Interviewer: The target is an acyl carrier protein from Actinomadura: MQEHTRQRPTSEALRAMVAEIMEIDVGEVTPEASFPTDLGMDSLQKTAVVVAMEQRFGVTLAPEQAAEARSVDDLLRLVGGEV

The starting design is a 94-residue minibinder: SREDLRRLEAILDELKNELEDLILALFKFRREVKARIREYERERAAGKGDRRADRLIRRLEAILDIIDYVMEIVADYKYAVLDLIEELERARRQ

Here is the predicted structure of the unmutated complex.
């Protein structure tokens, strides 16, 4: 069996993913940008971000963790990714 | 038995993955419906729209409401499945 650490996202990868889902320029998705207030992310777009992150990076977020994440920086902290 | 619990857990994990795929498929469809609405709105703003376009926009908006409702249900179901998987994992480790 091959040894693997859990795949960890980078800030750049998460920013690109969020920009794709929101259909906005990646430059608007700064690591600090607030999903609801700066990006206007609705609850279903947020659901899509969480699911895409889980599938793409092999992670699982509890509903409470997902609810607490309001930025790319927040997502990185939850999964131990690189800033 | 522990083997039975592992088998059930694997089945539930596959169900969770399928629900996630459905969520993303519904979201993609949601975006396509919204894009079509924007297309009709641009045509109306450019003076190319008519009453048929207004009716189509209203129908697409109704479809969008249904998609949103279904996405919420599927997401709730995914989290219910995740809770059950966690319970089975605890039962296996006891």
């Amino acid at each position: 069996m091959q040894e693997h650490t859990r795949q960890r996202p980078t800030s750049e990868a998460l920013r690109a993913m969020v920009a794709e889902i929101m259909e906005i320029d990646v430059g608007e998705v700064t690591p600090e940008a607030s999903f609801p207030t700066d990006l206007g992310m609705d609850s279903l777009q947020k659901t899509a971000v969480v699911v895409a992150m889980e599938q793409r990076f092999g992670v699982t977020l509890a509903p409470e963790q997902a609810a607490e994440a309001r930025s790319v920086d927040d997502l990185l902290r939850l999964v131990g990714g690189e800033v | 038995s522990r083997e039975d619990l592992r088998r059930l857990e694997a089945i539930l994990d596959e169900l969770k993955n399928e629900l996630e795929d459905l969520i993303l498929a519904l979201f993609k469809f949601r975006r396509e419906v919204k894009a079509r609405i924007r297309e009709y709105e641009r045509e109306r703003a450019a003076g190319k729209g008519d009453r048929r376009a207004d009716r189509l926009i209203r129908r697409l908006e109704a479809i969008l409401d249904i998609i949103d409702y279904v996405m919420e249900i599927v997401a709730d179901y995914k989290y219910a499945v995740l809770d059950l998987i966690e319970e089975l994992e605890r039962a296996r480790r006891q």

Where do they meet?

Designer: The binder's first two helices cover a nonpolar patch around target Leu44, Ala48 and Val51, and extend toward target Pro63. The target's acidic Glu23, Asp42 and Glu54 border the site. All structures and outcomes here are computed, with each predicted complex judged at its interface.

Interviewer: What happens with R38Q in the first helix and Y79P in the second?

Designer: The modelled interaction gets much weaker. Binder Gln38 loses arginine's salt bridge to target Glu23. Binder Pro79 still meets target Pro63, but proline lacks a backbone hydrogen-bond donor and may disrupt the helix. The starting design remains the running best.

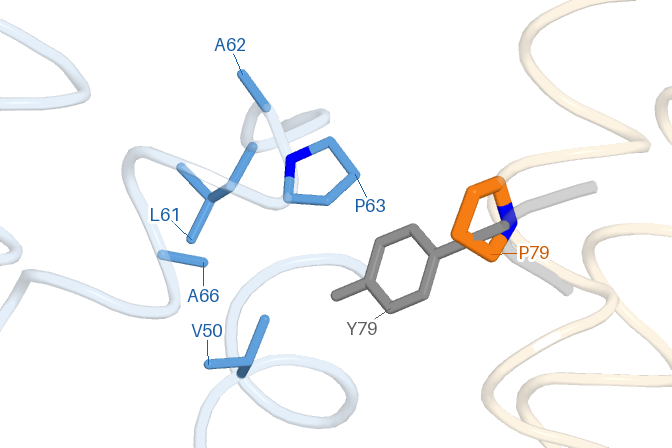
Y79P near target Leu61, Ala62 and Pro63, with the old side chain gray, the new one orange and target residues blue. In every panel, a dashed line is a polar contact in that particular model; the description keeps to bonds found in a majority of the models.

Interviewer: How about E20Y and R30Q, both in the first helix?

Designer: Computed binding goes down. Binder Tyr20 lies against target Val51, Glu54 and Gln55, removing a negative charge beside Glu54. However, binder Gln30 gives up the salt bridge to target Asp42. Binder Lys34 takes that over, while binder Arg38 loses target Glu23, so the rearrangement may be a net loss.

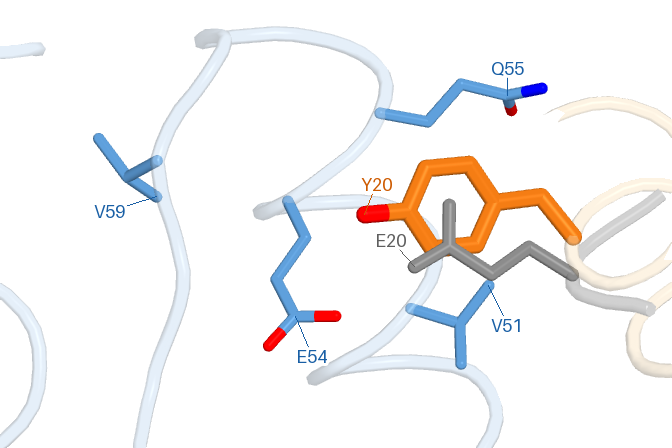
E20Y beside target Val51, Glu54 and Gln55.

Interviewer: And E20D, F27W and Y79R together?

Designer: They are predicted to weaken binding sharply. Binder Asp20 keeps the like charge near target Glu54 and no longer reaches Gln55. Binder Trp27 retains target Ile21 and Ala48 but loses Gln45, while binder Arg79 still meets target Pro63. Binder Arg30 also leaves target Asp42 and Leu44, perhaps displaced by the bulky tryptophan.

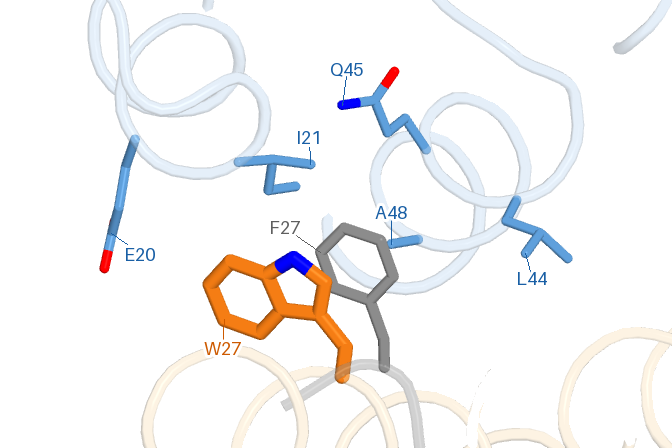
F27W among target Ile21, Gln45 and Ala48.

Interviewer: What does L24Q with Y79W do?

Designer: The modelled interaction becomes far weaker. Binder Trp79 extends beyond target Pro63 to Ala62 and Ala66. In the first helix, binder Gln24 replaces leucine's nonpolar contact with target Ala48 by a hydrogen bond to its backbone. Burying a polar amide beside target Val51 may be costly, though the pair doesn't separate the effects.

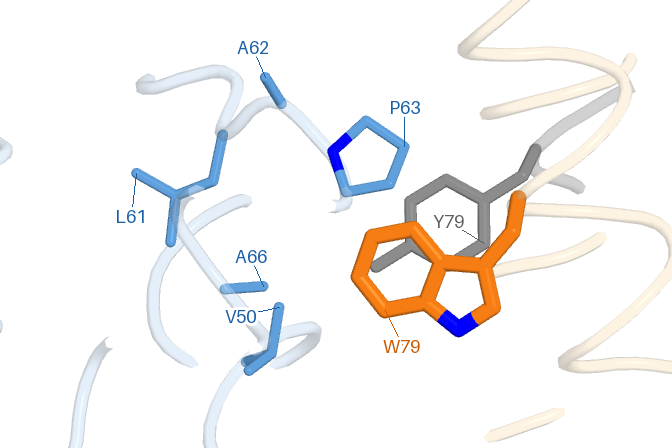
Y79W near target Ala62, Pro63 and Ala66.

Interviewer: Suppose the candidate carries F27G, R38Y and M71F.

Designer: Predicted binding weakens. Binder Gly27 gives up the ring's contacts with target Ile21, Gln45 and Ala48, and binder Tyr38 cannot replace the salt bridge to target Glu23. In the second helix, binder Phe71 covers target Ser43, Leu44 and Thr47, which apparently doesn't compensate, and binder Asp68 loses target Leu44.

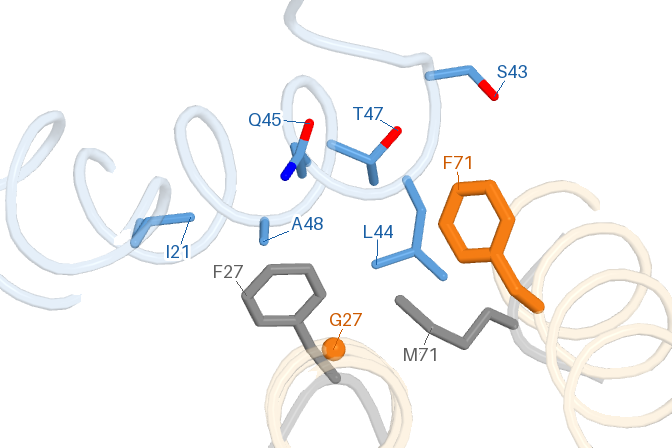
F27G and M71F around target Ile21, Leu44, Thr47 and Ala48.

Interviewer: What about F27P with L82E?

Designer: Computed binding drops steeply. Binder Pro27 only grazes target Leu44 and Ala48, and probably strains the first helix. In the second, binder Glu82 abandons leucine's contact with target Thr60 and brings a negative charge near target Glu54, where repulsion is likely.

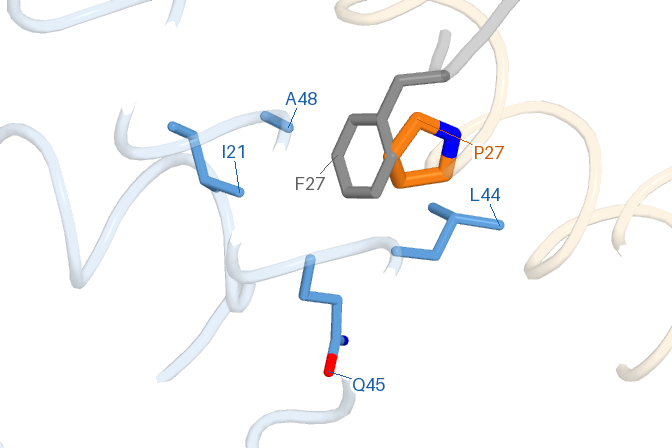
F27P near target Ile21, Leu44 and Ala48.

Interviewer: How do E20F, R31K and Y79M fare?

Designer: The modelled interaction is much weaker. Binder Phe20 rests against target Val51, Glu54 and Gln55, and binder Met79 keeps target Pro63. In the first helix, binder Lys31 still touches target Glu23 but loses the salt bridge. That may contribute, though the contacts hardly explain so large a fall.

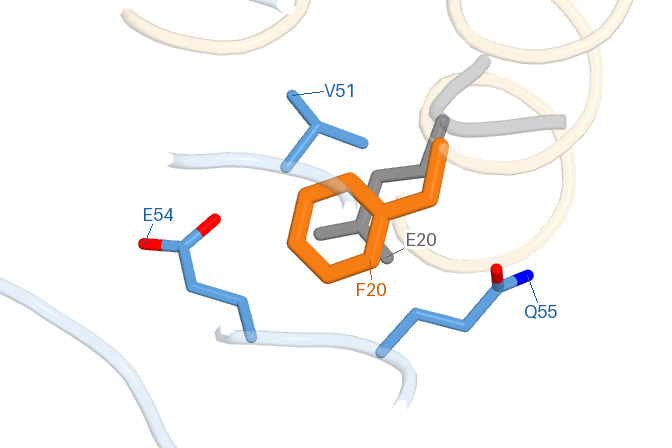
E20F beside target Val51, Glu54 and Gln55.

Interviewer: And D21Q, L24E and F27M, along the first helix?

Designer: These are predicted to weaken binding. Binder Gln21 loses aspartate's hydrogen bond to target Gln55, although other residues pick up that partner. Binder Glu24 puts a charge against nonpolar target Val51, which is probably unfavorable, and binder Met27 retains only target Ala48. Binder Arg31 also loses its salt bridge to target Glu23.

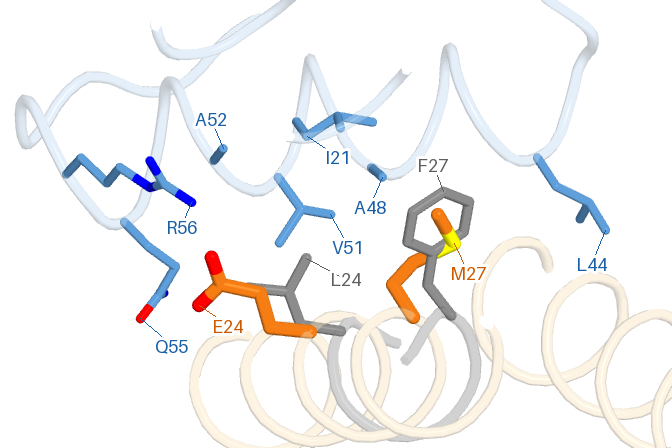
L24E and F27M around target Ala48, Val51 and Gln55.

Interviewer: What comes of E20I with D83F?

Designer: Computed binding goes up, making this the running best. Binder Ile20 keeps target Val51 and Gln55 without the like charge near Glu54, and its compact nonpolar shape plausibly suits that spot. Binder Lys16 gains a hydrogen bond to target Thr60. Binder Phe83, in the second helix, has no lasting target contact, but an indirect contribution remains possible. Both edits carry forward.

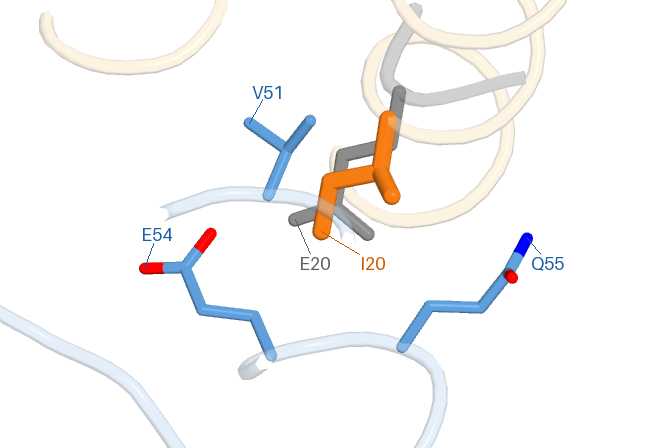
E20I beside target Val51, Glu54 and Gln55.

Interviewer: On that design, what do L24M and F27Y do?

Designer: The modelled interaction gets weaker. Binder Met24 keeps leucine's contacts with target Val51, Ala52 and Gln55. Binder Tyr27 keeps phenylalanine's and adds a hydrogen bond to the backbone of target Ile21. The visible loss is the salt bridge from binder Arg30 to target Asp42, which may outweigh that gain.

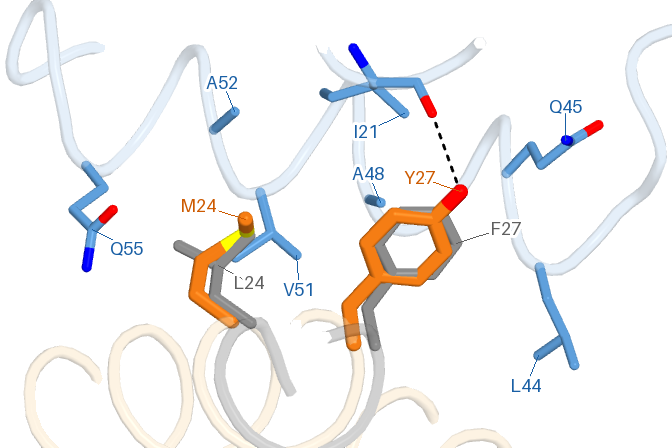
L24M and F27Y around target Ile21, Ala48 and Val51.

Interviewer: How about F27S with V74P?

Designer: Predicted binding falls a long way. Little binder Ser27 just brushes target Ala48. Binder position 74 has no consistent target contact with either residue, so any harm from proline there probably comes through distorting the second helix.

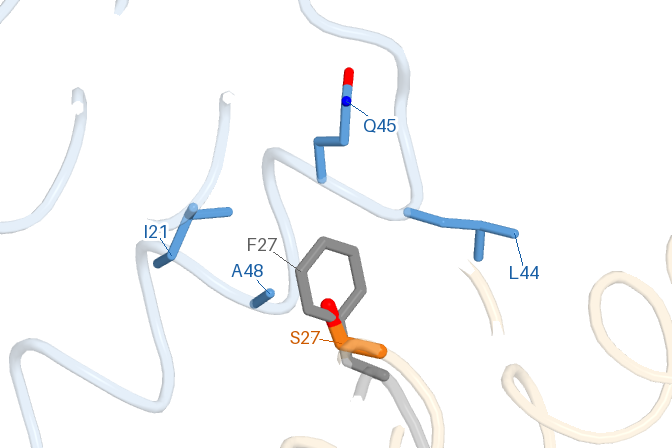
F27S near target Ile21, Gln45 and Ala48.

Interviewer: And I20Q with I23K?

Designer: Computed binding goes down sharply, and the predicted placement is too uncertain to read contacts from. In the running best, both first-helix isoleucines lie against target Val51. Replacing them with polar and charged side chains plausibly undermines that nonpolar core.

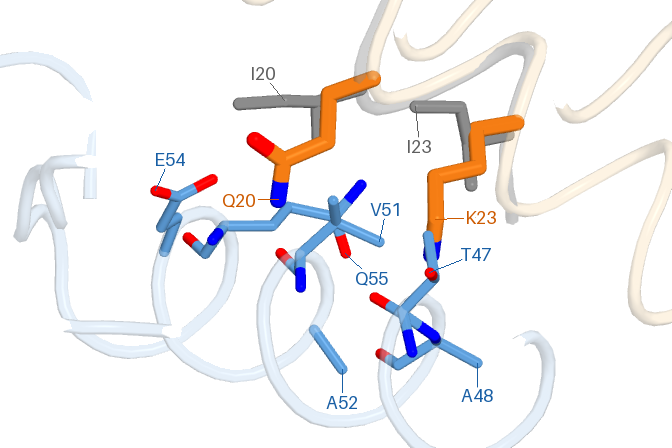
I20Q and I23K, laid onto the earlier design's pose, near target Ala48, Val51 and Gln55.

Interviewer: What about I20M, F27L and D68S?

Designer: The modelled interaction gets far weaker, again without a reliable binding arrangement. The original residues meet target Val51, Ala48 and, from the second helix, Leu44, respectively. Methionine and leucine remain nonpolar, so shape may matter, but no single edit can be blamed.

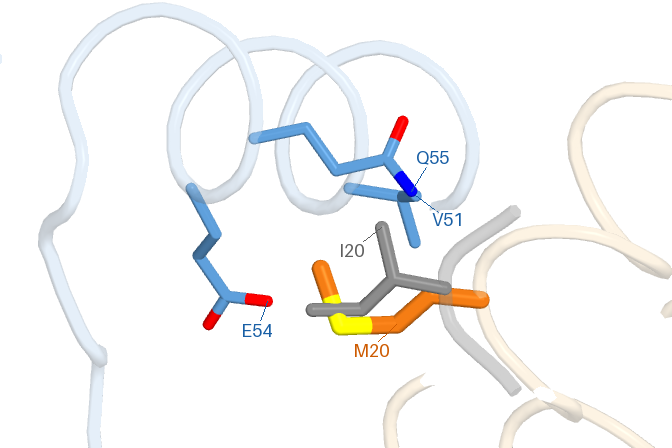
I20M near target Val51, Glu54 and Gln55.

Interviewer: Take R31K with L82K.

Designer: That pair is predicted to weaken binding greatly. Binder Lys31 preserves both the salt bridge to target Glu23 and a hydrogen bond to the backbone of target Glu20. Binder Lys82 keeps target Thr60 and bonds to the backbone of Leu61. Binder Lys16 loses its hydrogen bond to target Thr60, possibly repelled by the new lysine, but the contacts explain little of the drop.

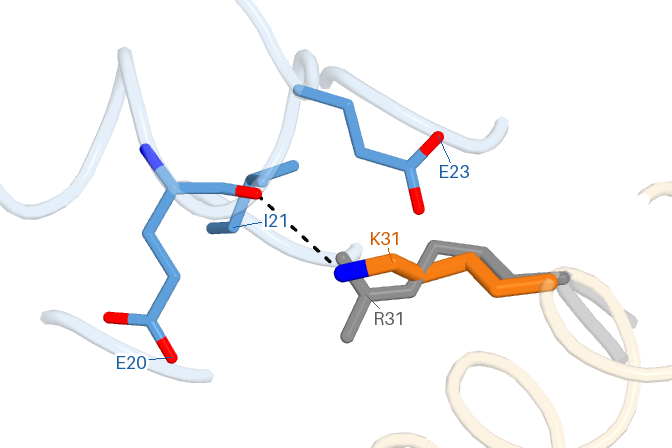
R31K beside target Glu20, Ile21 and Glu23.

Interviewer: What happens with K16R, F27N and Y79W?

Designer: The modelled interaction gets stronger, and this becomes the running best. In the first helix, binder Arg16 keeps the hydrogen bond to target Thr60 and adds a salt bridge to Glu54. Binder Trp79 spreads across target Val50, Leu61, Ala62, Pro63 and Ala66, a largely nonpolar surface suited to a broad ring. Binder Asn27 touches only target Ala48, while binder Lys34 gains a salt bridge to target Asp42.

Interviewer: Y79W appeared earlier too. What differs?

Designer: Here binder Leu24 is intact, which supports suspicion of L24Q in that candidate. Other residues differ too, however, and none of these three edits is isolated. All carry forward together.

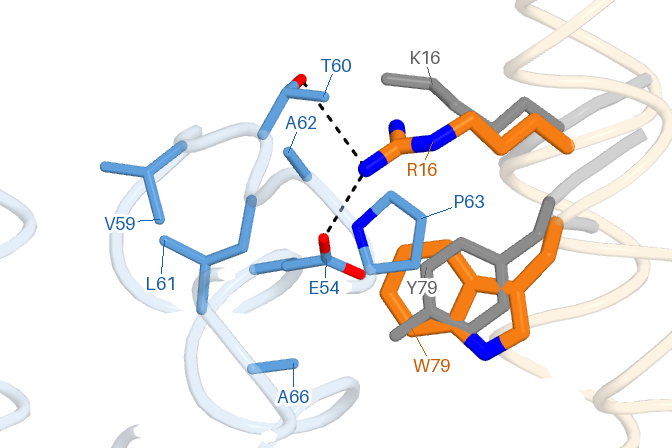
K16R and Y79W around target Glu54, Thr60 and Pro63.

Interviewer: How do E32K and E72R fare?

Designer: Computed binding is essentially unchanged, so the running best stays. Binder position 32, in the first helix, has no regular target contact either way. In the second, binder Arg72 lies against target Leu44, which glutamate only skimmed, but forms no salt bridge. Both positions seem peripheral.

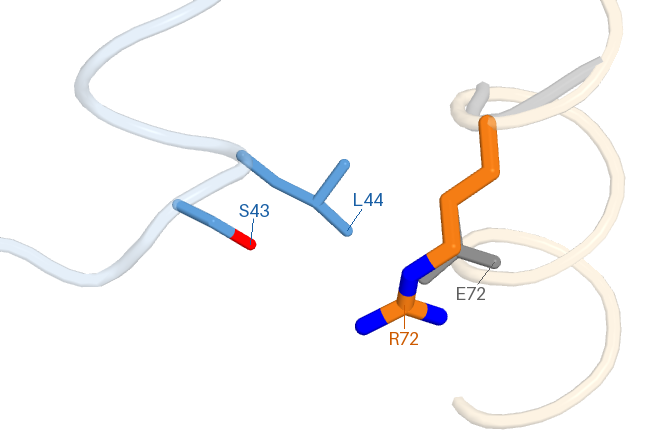
E72R near target Ser43 and Leu44.

Interviewer: And R30Y with K78Y?

Designer: Predicted binding goes down. Binder Tyr30 keeps target Leu44 but loses the salt bridge to Asp42. In the second helix, binder Tyr78 keeps target Val51 and exchanges the salt bridge to Glu54 for a hydrogen bond. Neutral rings probably suit these acidic partners less well, and binder Arg16 also loses target Thr60.

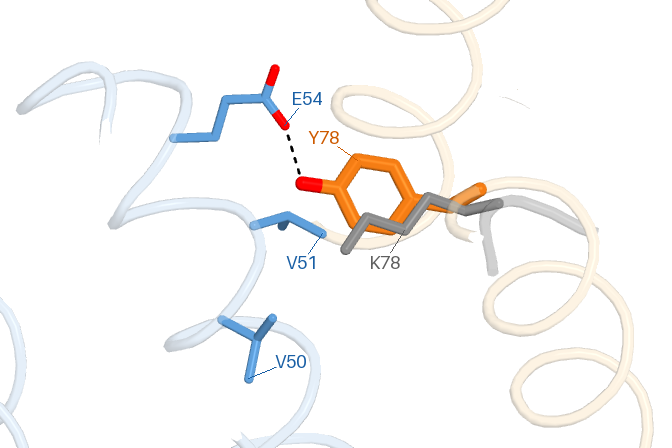
K78Y beside target Val50, Val51 and Glu54.

Interviewer: Which design comes out best overall?

Designer: The one carrying K16R, E20I, F27N, Y79W and D83F, with a confidently modelled interface and stronger predicted binding than the start: SREDLRRLEAILDELRNELIDLILALNKFRREVKARIREYERERAAGKGDRRADRLIRRLEAILDIIDYVMEIVADYKWAVLFLIEELERARRQ

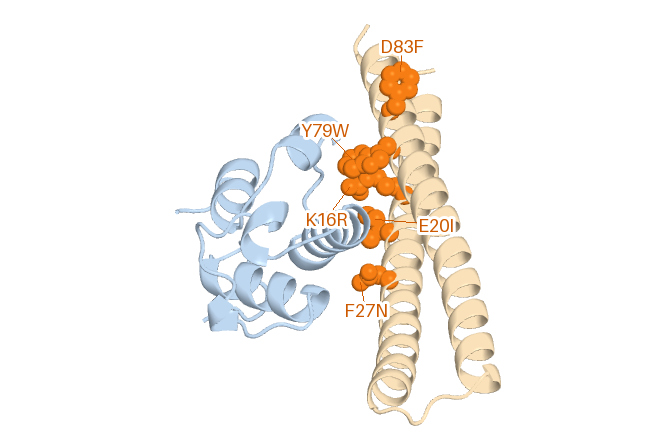
The final complex, with the target pale blue, the binder pale orange and side chains that differ from the start as orange spheres.

Interviewer: So what does this target want from a binder?

Designer: The predictions favor a nonpolar center, with binder Ile20, Ile23 and Leu24 around target Val51. From the second helix, they favor binder Trp79 over the patch around target Pro63, Leu82 against target Thr60 and Met71 against target Leu44. Binder position 27 need not be aromatic, since asparagine serves in the best design.

Around the center, they favor positive side chains facing the target's acids: binder Arg16 and Lys78 for Glu54, Arg30 and Lys34 for Asp42, and Arg31 and Arg38 toward Glu23. Binder Asp21 supplies a hydrogen bond to target Gln55.

Because the edits come in groups, these preferences are inferences. The predictions argue against prolines within the helices, polar replacements in the nonpolar center, negative charge beside target Glu54, and trading the surrounding salt bridges for neutral contacts.